User: The target is an RCK N-terminal domain-containing protein from Bacilli, possibly just one domain of it: MANSHQQQSFAVLGLGKFGMALPMALLQADQDVFLVIDSNEEVVNDVAHLVTHAVIADATDEDELRDLDIGSFDHVFVTMGENVEGSIITTMLAKKIGAPDVTTRANN

The starting binder is a nanobody: DVQLQASGGGSVQAGGSLRLSCVASQNLSSMYLIGWYRQVPGSQRERVALIRDDRIKYAGSVEGRFTISRDNAKNSIYLQMNNLKPEDSAVYYCRAIIIRSYWGQGTQVTVSS

Modelled complex:
């Protein structure tokens, strides 16, 4: 039945070297609606069939993040691992914009 | 690519109403975000209203006076503007985001006292 119960929204800012691993993990956890953004068009096109929305955008650009309404998501993941400076900037911007839960994963 | 054609602008006296329309060349139902923006010469473009999935948001300066809507069957996005003020004079642009952002060409709204 409608379950409605509680749905939580997720945004993934940058796929980094994880590629599809994080979106796939969220899908396996039965998480509904989410957005993936990446500045690389090929990355966005590759993931577009697996997520609710995939958008080409620069996550280090405050205006683009505000335009995408990033602050409205319950959970924001910043996974631009290879781009450490980008991850720091994007994490700070997501918090500044008002996202209530920002998780950053910087990897090698 | 998505083409957006904006129309419905014009001149009206303060207190009047206008309805802006924006016709998209592709299906709106798959879009992440659709919205209306406005720009006065010499200023930054300002977001007026947006629809993101099932959420609608308005700029505080227009809330209660403007209504954004869409008609997926006509691939059209609308902005109903009531109780217009001279401060609302601007070029209004529609916008759609699917994989990337697309903008309409703009439509001028002029409100005179």
């Amino acid at each position: 039945m409608a379950n409605s119960h509680q749905q939580q929204s997720f945004a993934v800012l940058g796929l980094g070297k994880f590629g599809m691993a994080l979106p796939m993990a969220l899908l396996q956890a039965d998480q509904d609606v989410f957005l993936v953004i990446d500045s690389n068009e090929e990355v966005v096109n590759d993931v577009a069939h697996l997520v609710t929305h995939a958008v080409i955008a620069d996550a280090t650009d405050e205006d683009e993040l505000r335009d995408l309404d990033i602050g409205s998501f319950d959970h924001v993941f910043v996974t631009m691992g290879e781009n450490v400076e980008g991850s720091i900037i994007t994490t700070m911007l997501a918090k500044k914009i008002g996202a209530p839960d920002v998780t950053t994963r910087a990897n090698n | 690519d998505v083409q957006l054609q904006a129309s419905g602008g014009g001149s009206v006296q303060a207190g009047g109403s206008l309805r802006l329309s924006c016709v998209a060349s592709q299906n709106l139902s798959s879009m992440y975000l659709i919205g209306w923006y406005r720009q006065v010469p010499g200023s930054q473009r300002e977001r007026v209203a947006l629809i993101r999935d099932d959420r609608i948001k308005y700029a505080g300066s227009v809330e209660g006076r403007f209504t954004i809507s869409r008609d997926n069957a006509k691939n059209s996005i609308y902005l109903q503007m009531n109780n217009l003020k001279p401060e609302d004079s601007a070029v209004y642009y529609c916008r759609a985001i699917i994989i990337r952002s697309y903008w309409g060409q703009g439509t001028q709204v002029t409100v005179s006292s």

Where does it sit?

Advisor: It covers the target's strand from His53 to Ile56, a neighbouring hydrophobic patch including Leu68 and Phe73, and the acidic Glu41, Asp67 and Asp69. Numbering runs sequentially along each chain, without an antibody scheme. All structures and outcomes here are computed predictions, unverified by measurement.

User: Is Asp53Ser, in the binder's CDR2, a downgrade from the start?

Advisor: No, it is predicted to be a lateral move. Asp53 hydrogen-bonds to the target's His53, while serine finds no lasting partner, so that bond seems dispensable. The starting sequence remains the working design.

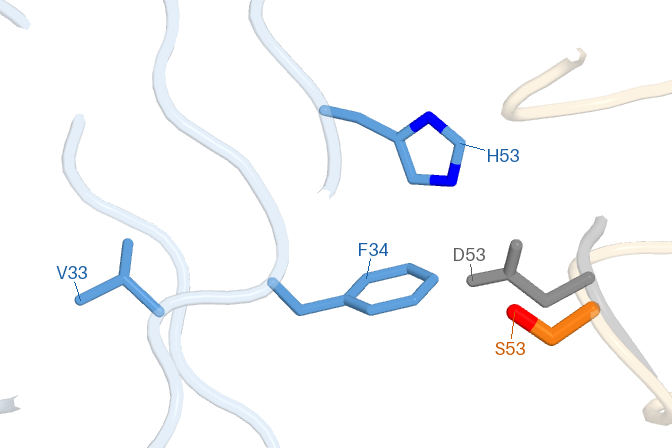
Asp53Ser near the target's Val33, Phe34 and His53, with the old side chain gray, the new one orange and target residues blue. In every panel, a dashed line is a polar contact in that particular model; the text goes by what most predictions agree on, which may be fewer bonds.

User: What does Met31Phe + Leu33Arg + Arg52Gly do to binding?

Advisor: It severely impairs predicted binding, and the mutant has no reliable placement on the target. Binder Met31 only grazes the target's His53, but Leu33 rests against the target's Leu68, and Arg52 pairs with its Asp69 and lies against its Phe73. Putting charge at a hydrophobic contact and removing a salt bridge could both hurt, though their effects cannot be separated.

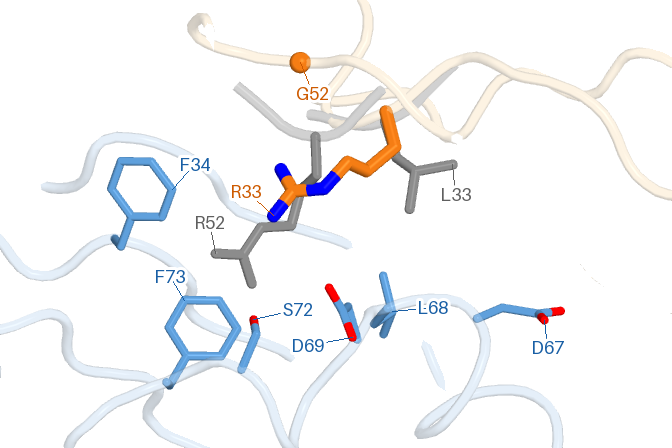
Arg52Gly and Leu33Arg with the target's Phe34, Asp67, Leu68, Asp69 and Phe73.

User: Verdict on Ile97Thr, in CDR3?

Advisor: Beneficial in the model, and it becomes the working design. Isoleucine touches the target's Val55 and Leu68. Threonine keeps only Val55, while binder Ile99 gains contact with the target's Val44. The smaller, still branched side chain may let CDR3 settle better along the strand.

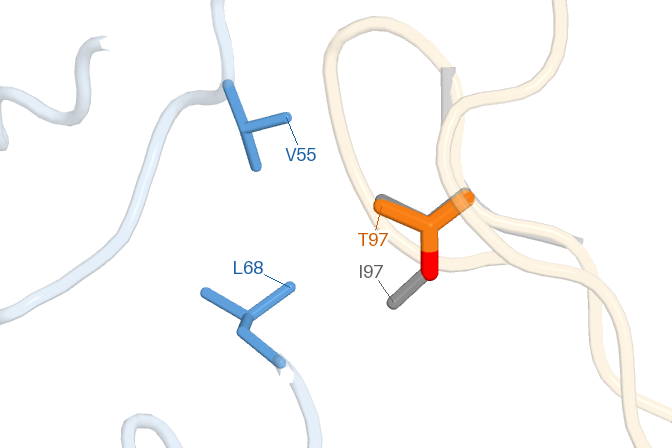
Ile97Thr beside the target's Val55 and Leu68.

User: Is Tyr32Met + Arg52Ala + Asp53Gly a step down from there?

Advisor: Yes, a large predicted one, with no trustworthy bound arrangement. In the working design, CDR1's Tyr32 nestles among the target's Phe34, Leu35, His53, Val55, Leu68 and Phe73 and hydrogen-bonds to the Leu68 backbone. The mutant replaces that ring, along with Arg52's salt bridging side chain and Asp53, which now touches the target's Phe34. No single substitution can be blamed.

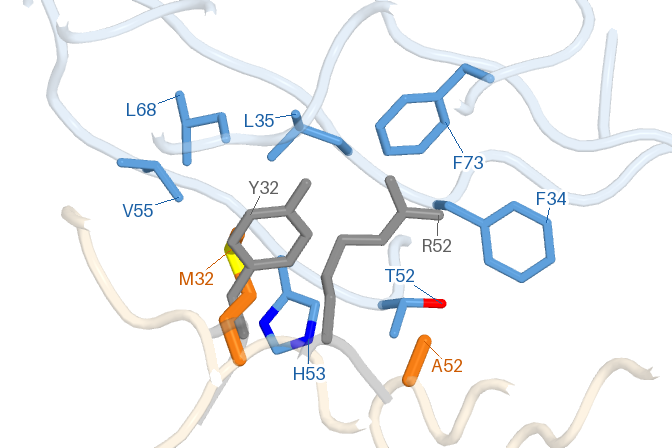
Tyr32Met and Arg52Ala with the target's Phe34, Leu35, His53, Val55, Leu68 and Phe73.

User: How does Arg52His alone affect binding?

Advisor: It weakens predicted binding and is dropped. Histidine still touches the target's Asp69 and Phe73, adds Phe34, and hydrogen-bonds to Asp69 and Ser72. However, arginine's salt bridge to Asp69 and its bond to that residue's backbone are gone. A shorter, mostly neutral side chain probably suits this acidic spot less well.

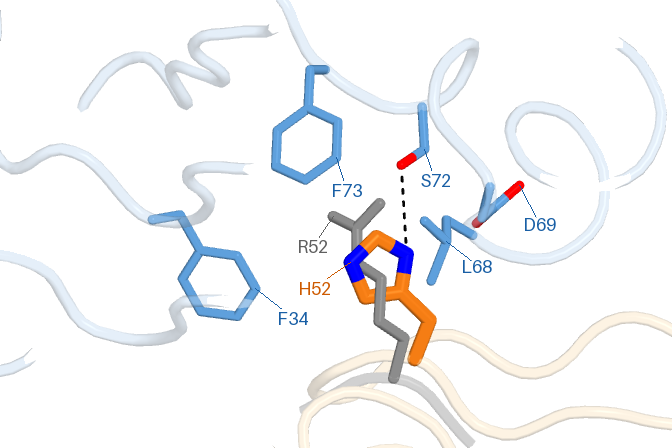
Arg52His among the target's Phe34, Asp69, Ser72 and Phe73.

User: Your verdict on Asp53Arg?

Advisor: Detrimental, by prediction. Arginine touches the target's Phe34 just as aspartate does, but binder Arg52 loses its bond to the target's Asp69 backbone, and Ile99 loses the target's Val44. Since serine is tolerated here, the trouble may be added bulk or positive charge beside Arg52, more than the missing acid.

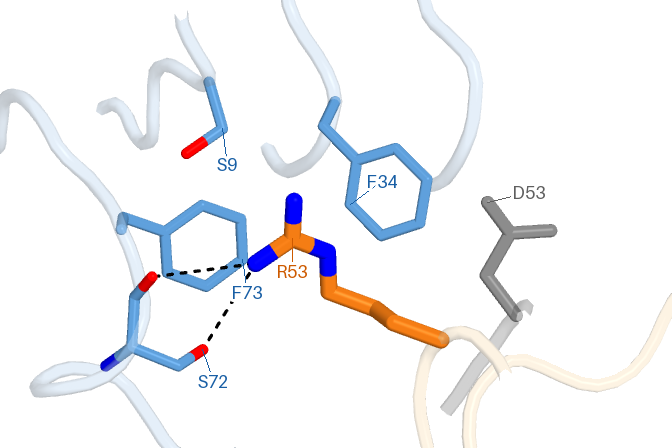
Asp53Arg near the target's Ser9, Phe34, Ser72 and Phe73.

User: Should Met31Asn + Tyr32Phe + Ile98Arg count as a downgrade?

Advisor: No, it is predicted to be about level, and the working design stays. Asn31 makes a backbone hydrogen bond with the target's His53, Phe32 leaves the hydrophobic patch, and Arg98 hardly reaches the target. Binder Leu33 moves from the target's Leu68 to His53, while Arg45 and Arg95 gain salt bridges to the target's Asp67 and Glu64, respectively. Gains and losses appear to cancel.

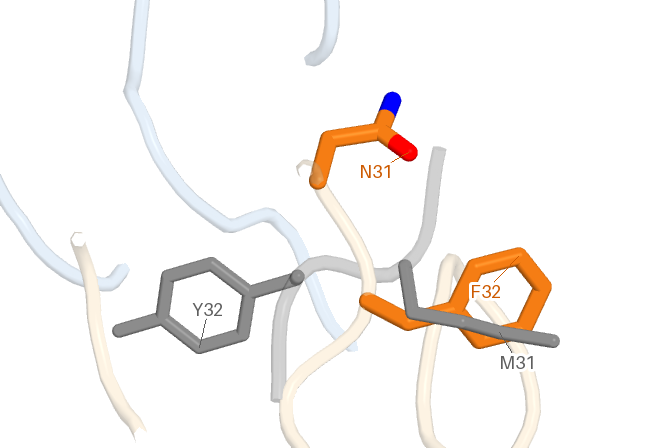
Tyr32Phe and Met31Asn, with the old binder laid onto the new pose and no target residue close enough to draw.

User: What does Ile98Arg do by itself?

Advisor: It enhances predicted binding and joins Ile97Thr in the working design. Either side chain only brushes the target's Ala54 and Val55. Binder Ile99 gains contact with Ala54, while Arg52 loses its bond to the target's Asp69 backbone and Arg95 fits less closely against its Asp67. These contacts do not clearly explain the gain, though extra positive charge may suit an acidic target.

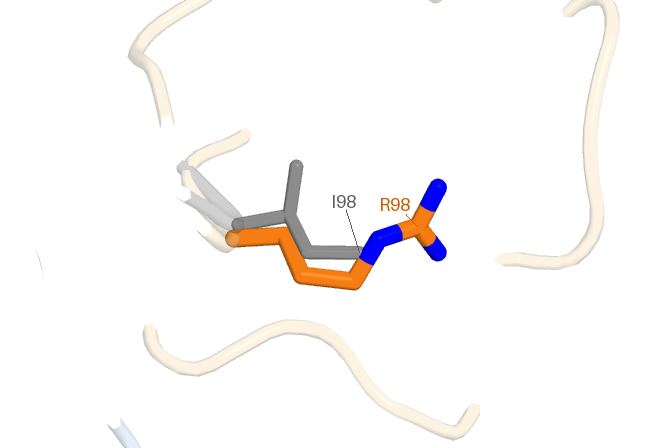
Ile98Arg, with no target residue close enough to draw.

User: Verdict on Leu33Tyr + Arg55Gly + Lys57Pro?

Advisor: Detrimental in the prediction. Tyr33 keeps leucine's contact with the target's Leu68 and adds Asp67, but binder Tyr32 loses the target's Phe73. Gly55 gives up only a glancing contact, whereas Pro57 forfeits lysine's salt bridge to the target's Asp69 and hydrogen bond to its Ser72. Glycine and proline might also reshape CDR2, so the cause is unresolved.

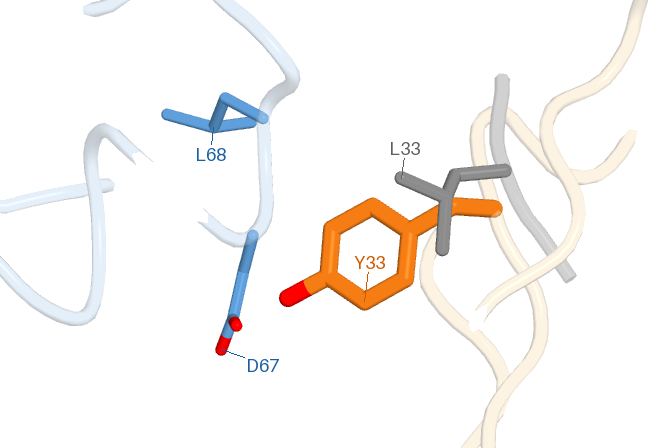
Leu33Tyr beside the target's Asp67 and Leu68.

User: Is Tyr32Phe alone a downgrade?

Advisor: Yes, a predicted downgrade. Phenylalanine keeps most of tyrosine's neighbours on the target but loses Phe34 and, lacking the hydroxyl, the hydrogen bond to the Leu68 backbone. That bond probably helps secure the ring in this pose.

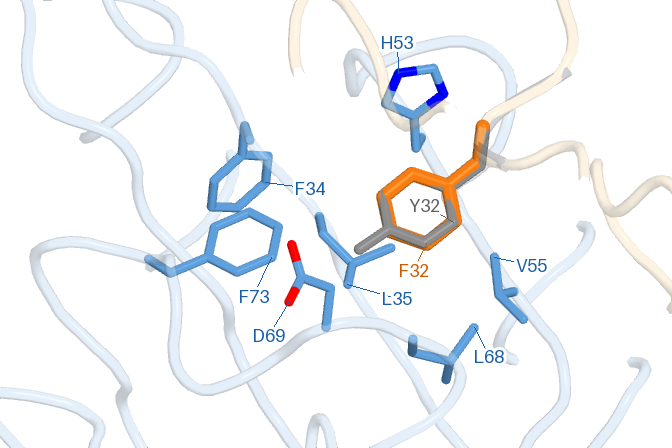
Tyr32Phe among the target's Phe34, Leu35, His53, Val55, Leu68 and Phe73.

User: Explain what Leu33Tyr + Arg52Asp + Asp53Lys does to binding.

Advisor: It greatly impairs predicted binding, leaving no dependable model of the complex. Asp52 would put a negative charge where arginine pairs with the target's Asp69, so repulsion is plausible. The binder's contacts with the target's Leu68 and Phe34 also involve the substituted positions 33 and 53, which may share the blame.

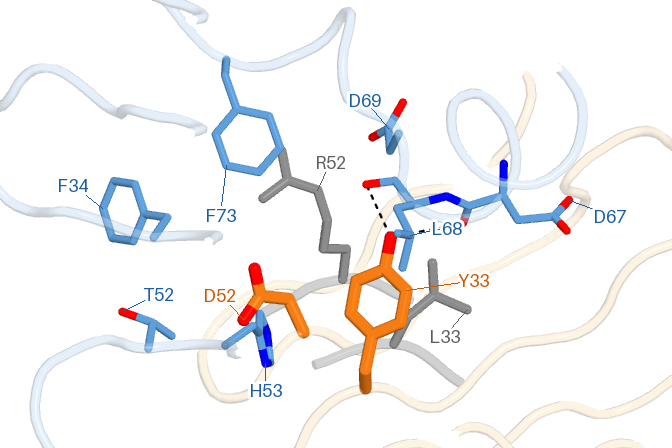
Arg52Asp and Leu33Tyr with the target's Phe34, Asp67, Leu68, Asp69 and Phe73.

User: And the verdict on Tyr32His?

Advisor: Strongly detrimental in the model. Histidine touches and hydrogen-bonds to the target's His53 but abandons the rest of tyrosine's patch. CDR3 also loses contacts with the target's Ala54 and Ile56, and new hydrogen bonds elsewhere do not compensate. A smaller, more polar ring seems poorly matched to this hydrophobic surface.

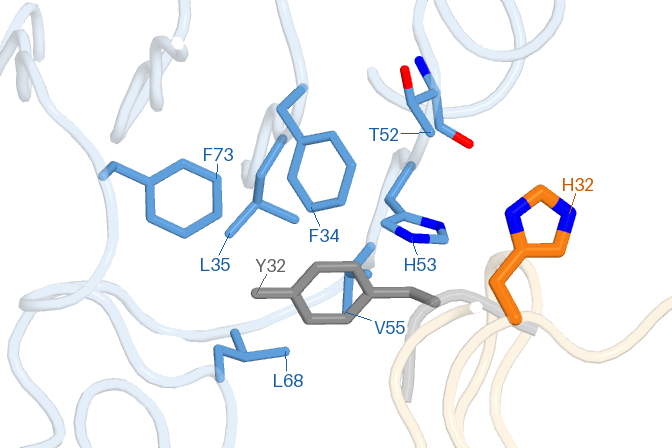
Tyr32His with the target's Phe34, Leu35, His53, Val55, Leu68 and Phe73.

User: Would Tyr32Ile + Leu50Tyr + Lys57Asn be a downgrade?

Advisor: Yes, it is expected to bind less well. Ile32 retains the target's Leu35, His53 and Leu68 but loses Phe34, Val55, Phe73 and the backbone hydrogen bond. Asn57 drops lysine's links to the target's Asp69 and Ser72. Tyr50 reaches the target's Arg66 backbone, where leucine only skims Asp67, but this apparently cannot offset the combined losses.

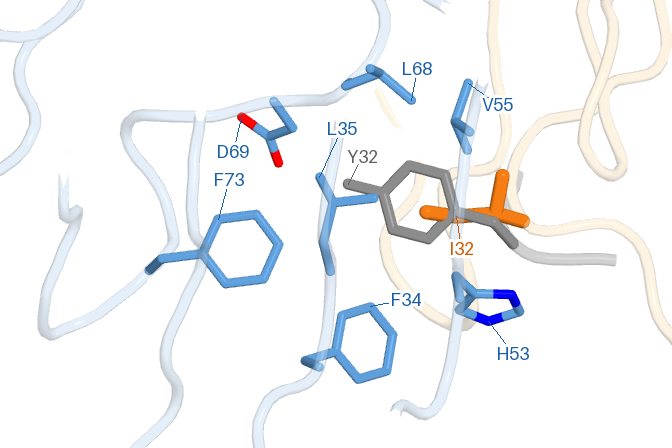
Tyr32Ile with the target's Phe34, Leu35, His53, Val55, Leu68 and Phe73.

User: What does Met31Asn + Asp53Gln + Lys57Gly do to binding?

Advisor: It improves predicted binding, and all three substitutions enter the working design. The pose shifts. Asn31 makes a backbone hydrogen bond with the target's His53, Gln53 touches the target's Thr52 in place of Phe34, and Gly57 gives up lysine's links to Asp69 and Ser72.

Binder Tyr32 withdraws from the hydrophobic patch, while Leu33 gains the target's His53, Arg47 lies against its Asp69, and Arg95 pairs with its Glu64. The benefit may come from this reseating, and no one substitution can take the credit.

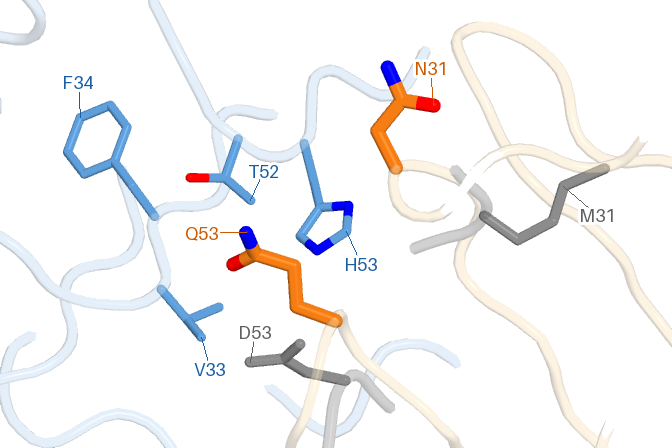
Asp53Gln and Met31Asn near the target's Val33, Phe34, Thr52 and His53.

User: Verdict on Ser30Asn + Tyr32Phe + Arg100Lys?

Advisor: Predicted to be neutral, so it is not adopted. Binder positions 30 and 32 only graze the target's His53 before and after, and Lys100 preserves the salt bridge to the target's Glu41. Tyr32 is no longer seated in the patch, which probably explains why its hydroxyl now seems expendable.

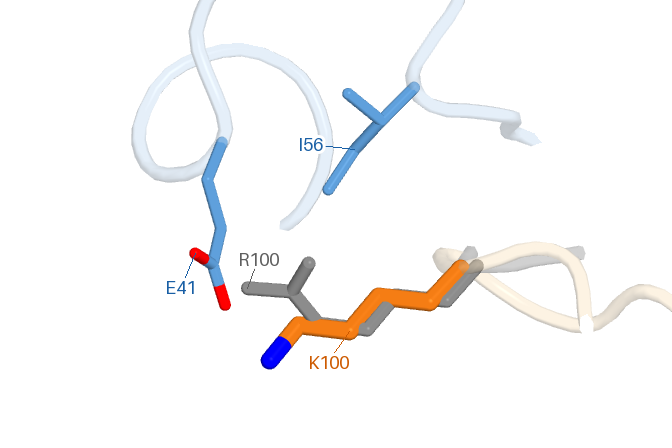
Arg100Lys, from the combined mutant, beside the target's Glu41 and Ile56.

User: Is Arg100Lys alone a downgrade?

Advisor: No, essentially a sideways move in the prediction, and arginine stays. Lysine loses arginine's contact with the target's Ile56 but still pairs with Glu41, suggesting that the charge matters more than the shape.

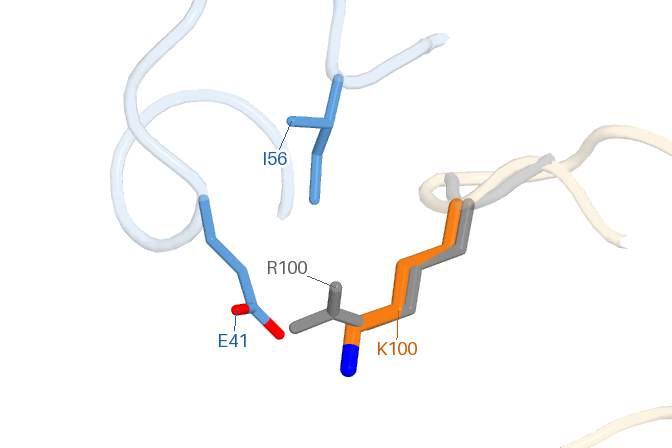
Arg100Lys with the target's Glu41 and Ile56.

User: Which design is best overall?

Advisor: The one carrying Met31Asn + Asp53Gln + Lys57Gly + Ile97Thr + Ile98Arg. It is predicted to bind far better than the start, with moderate confidence in its interface.

Its sequence is: DVQLQASGGGSVQAGGSLRLSCVASQNLSSNYLIGWYRQVPGSQRERVALIRQDRIGYAGSVEGRFTISRDNAKNSIYLQMNNLKPEDSAVYYCRATRIRSYWGQGTQVTVSS

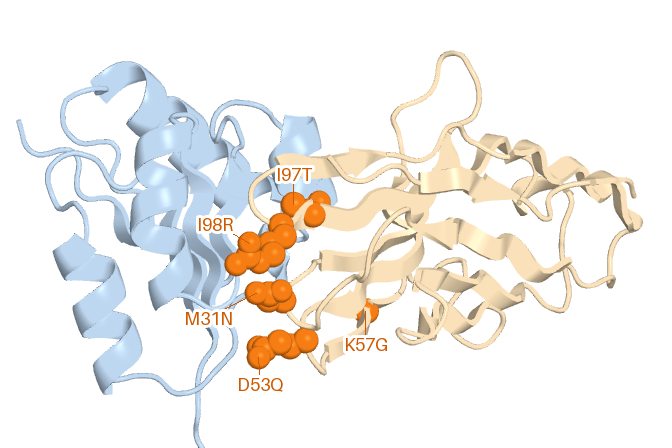
The whole final complex, with the target pale blue, the binder pale orange and side chains that differ from the start as orange spheres.

User: What does this target want from a binder?

Advisor: The predictions favor a CDR3 laid along the target's strand. Binder Ile99 makes backbone hydrogen bonds with the target's Ala54 and Ile56 and hydrophobic contact with Val44, while a compact Thr97 sits against Val55. Arginine is preferred over isoleucine at binder position 98, despite little direct contact.

They also favor positive side chains facing the target's acids: arginine or lysine at binder position 100 for Glu41, Arg95 for Glu64 and Asp67, and framework Arg45 and Arg47 for Asp67 and Asp69. Binder Arg52 is worth keeping, since every mutant replacing it fares worse. In the final pose it bonds to the target's Asp69 backbone and Ser72 and rests against Phe73.

The preference at binder position 32 depends on the pose: tyrosine does best while it occupies the hydrophobic patch, and phenylalanine is tolerated once it has moved out. At binder position 53, the predictions allow a neutral polar residue and disfavor arginine. They also argue against histidine at 32 or 52, and against adding hydrogen bonds at the expense of a well-seated ring or a matched charge.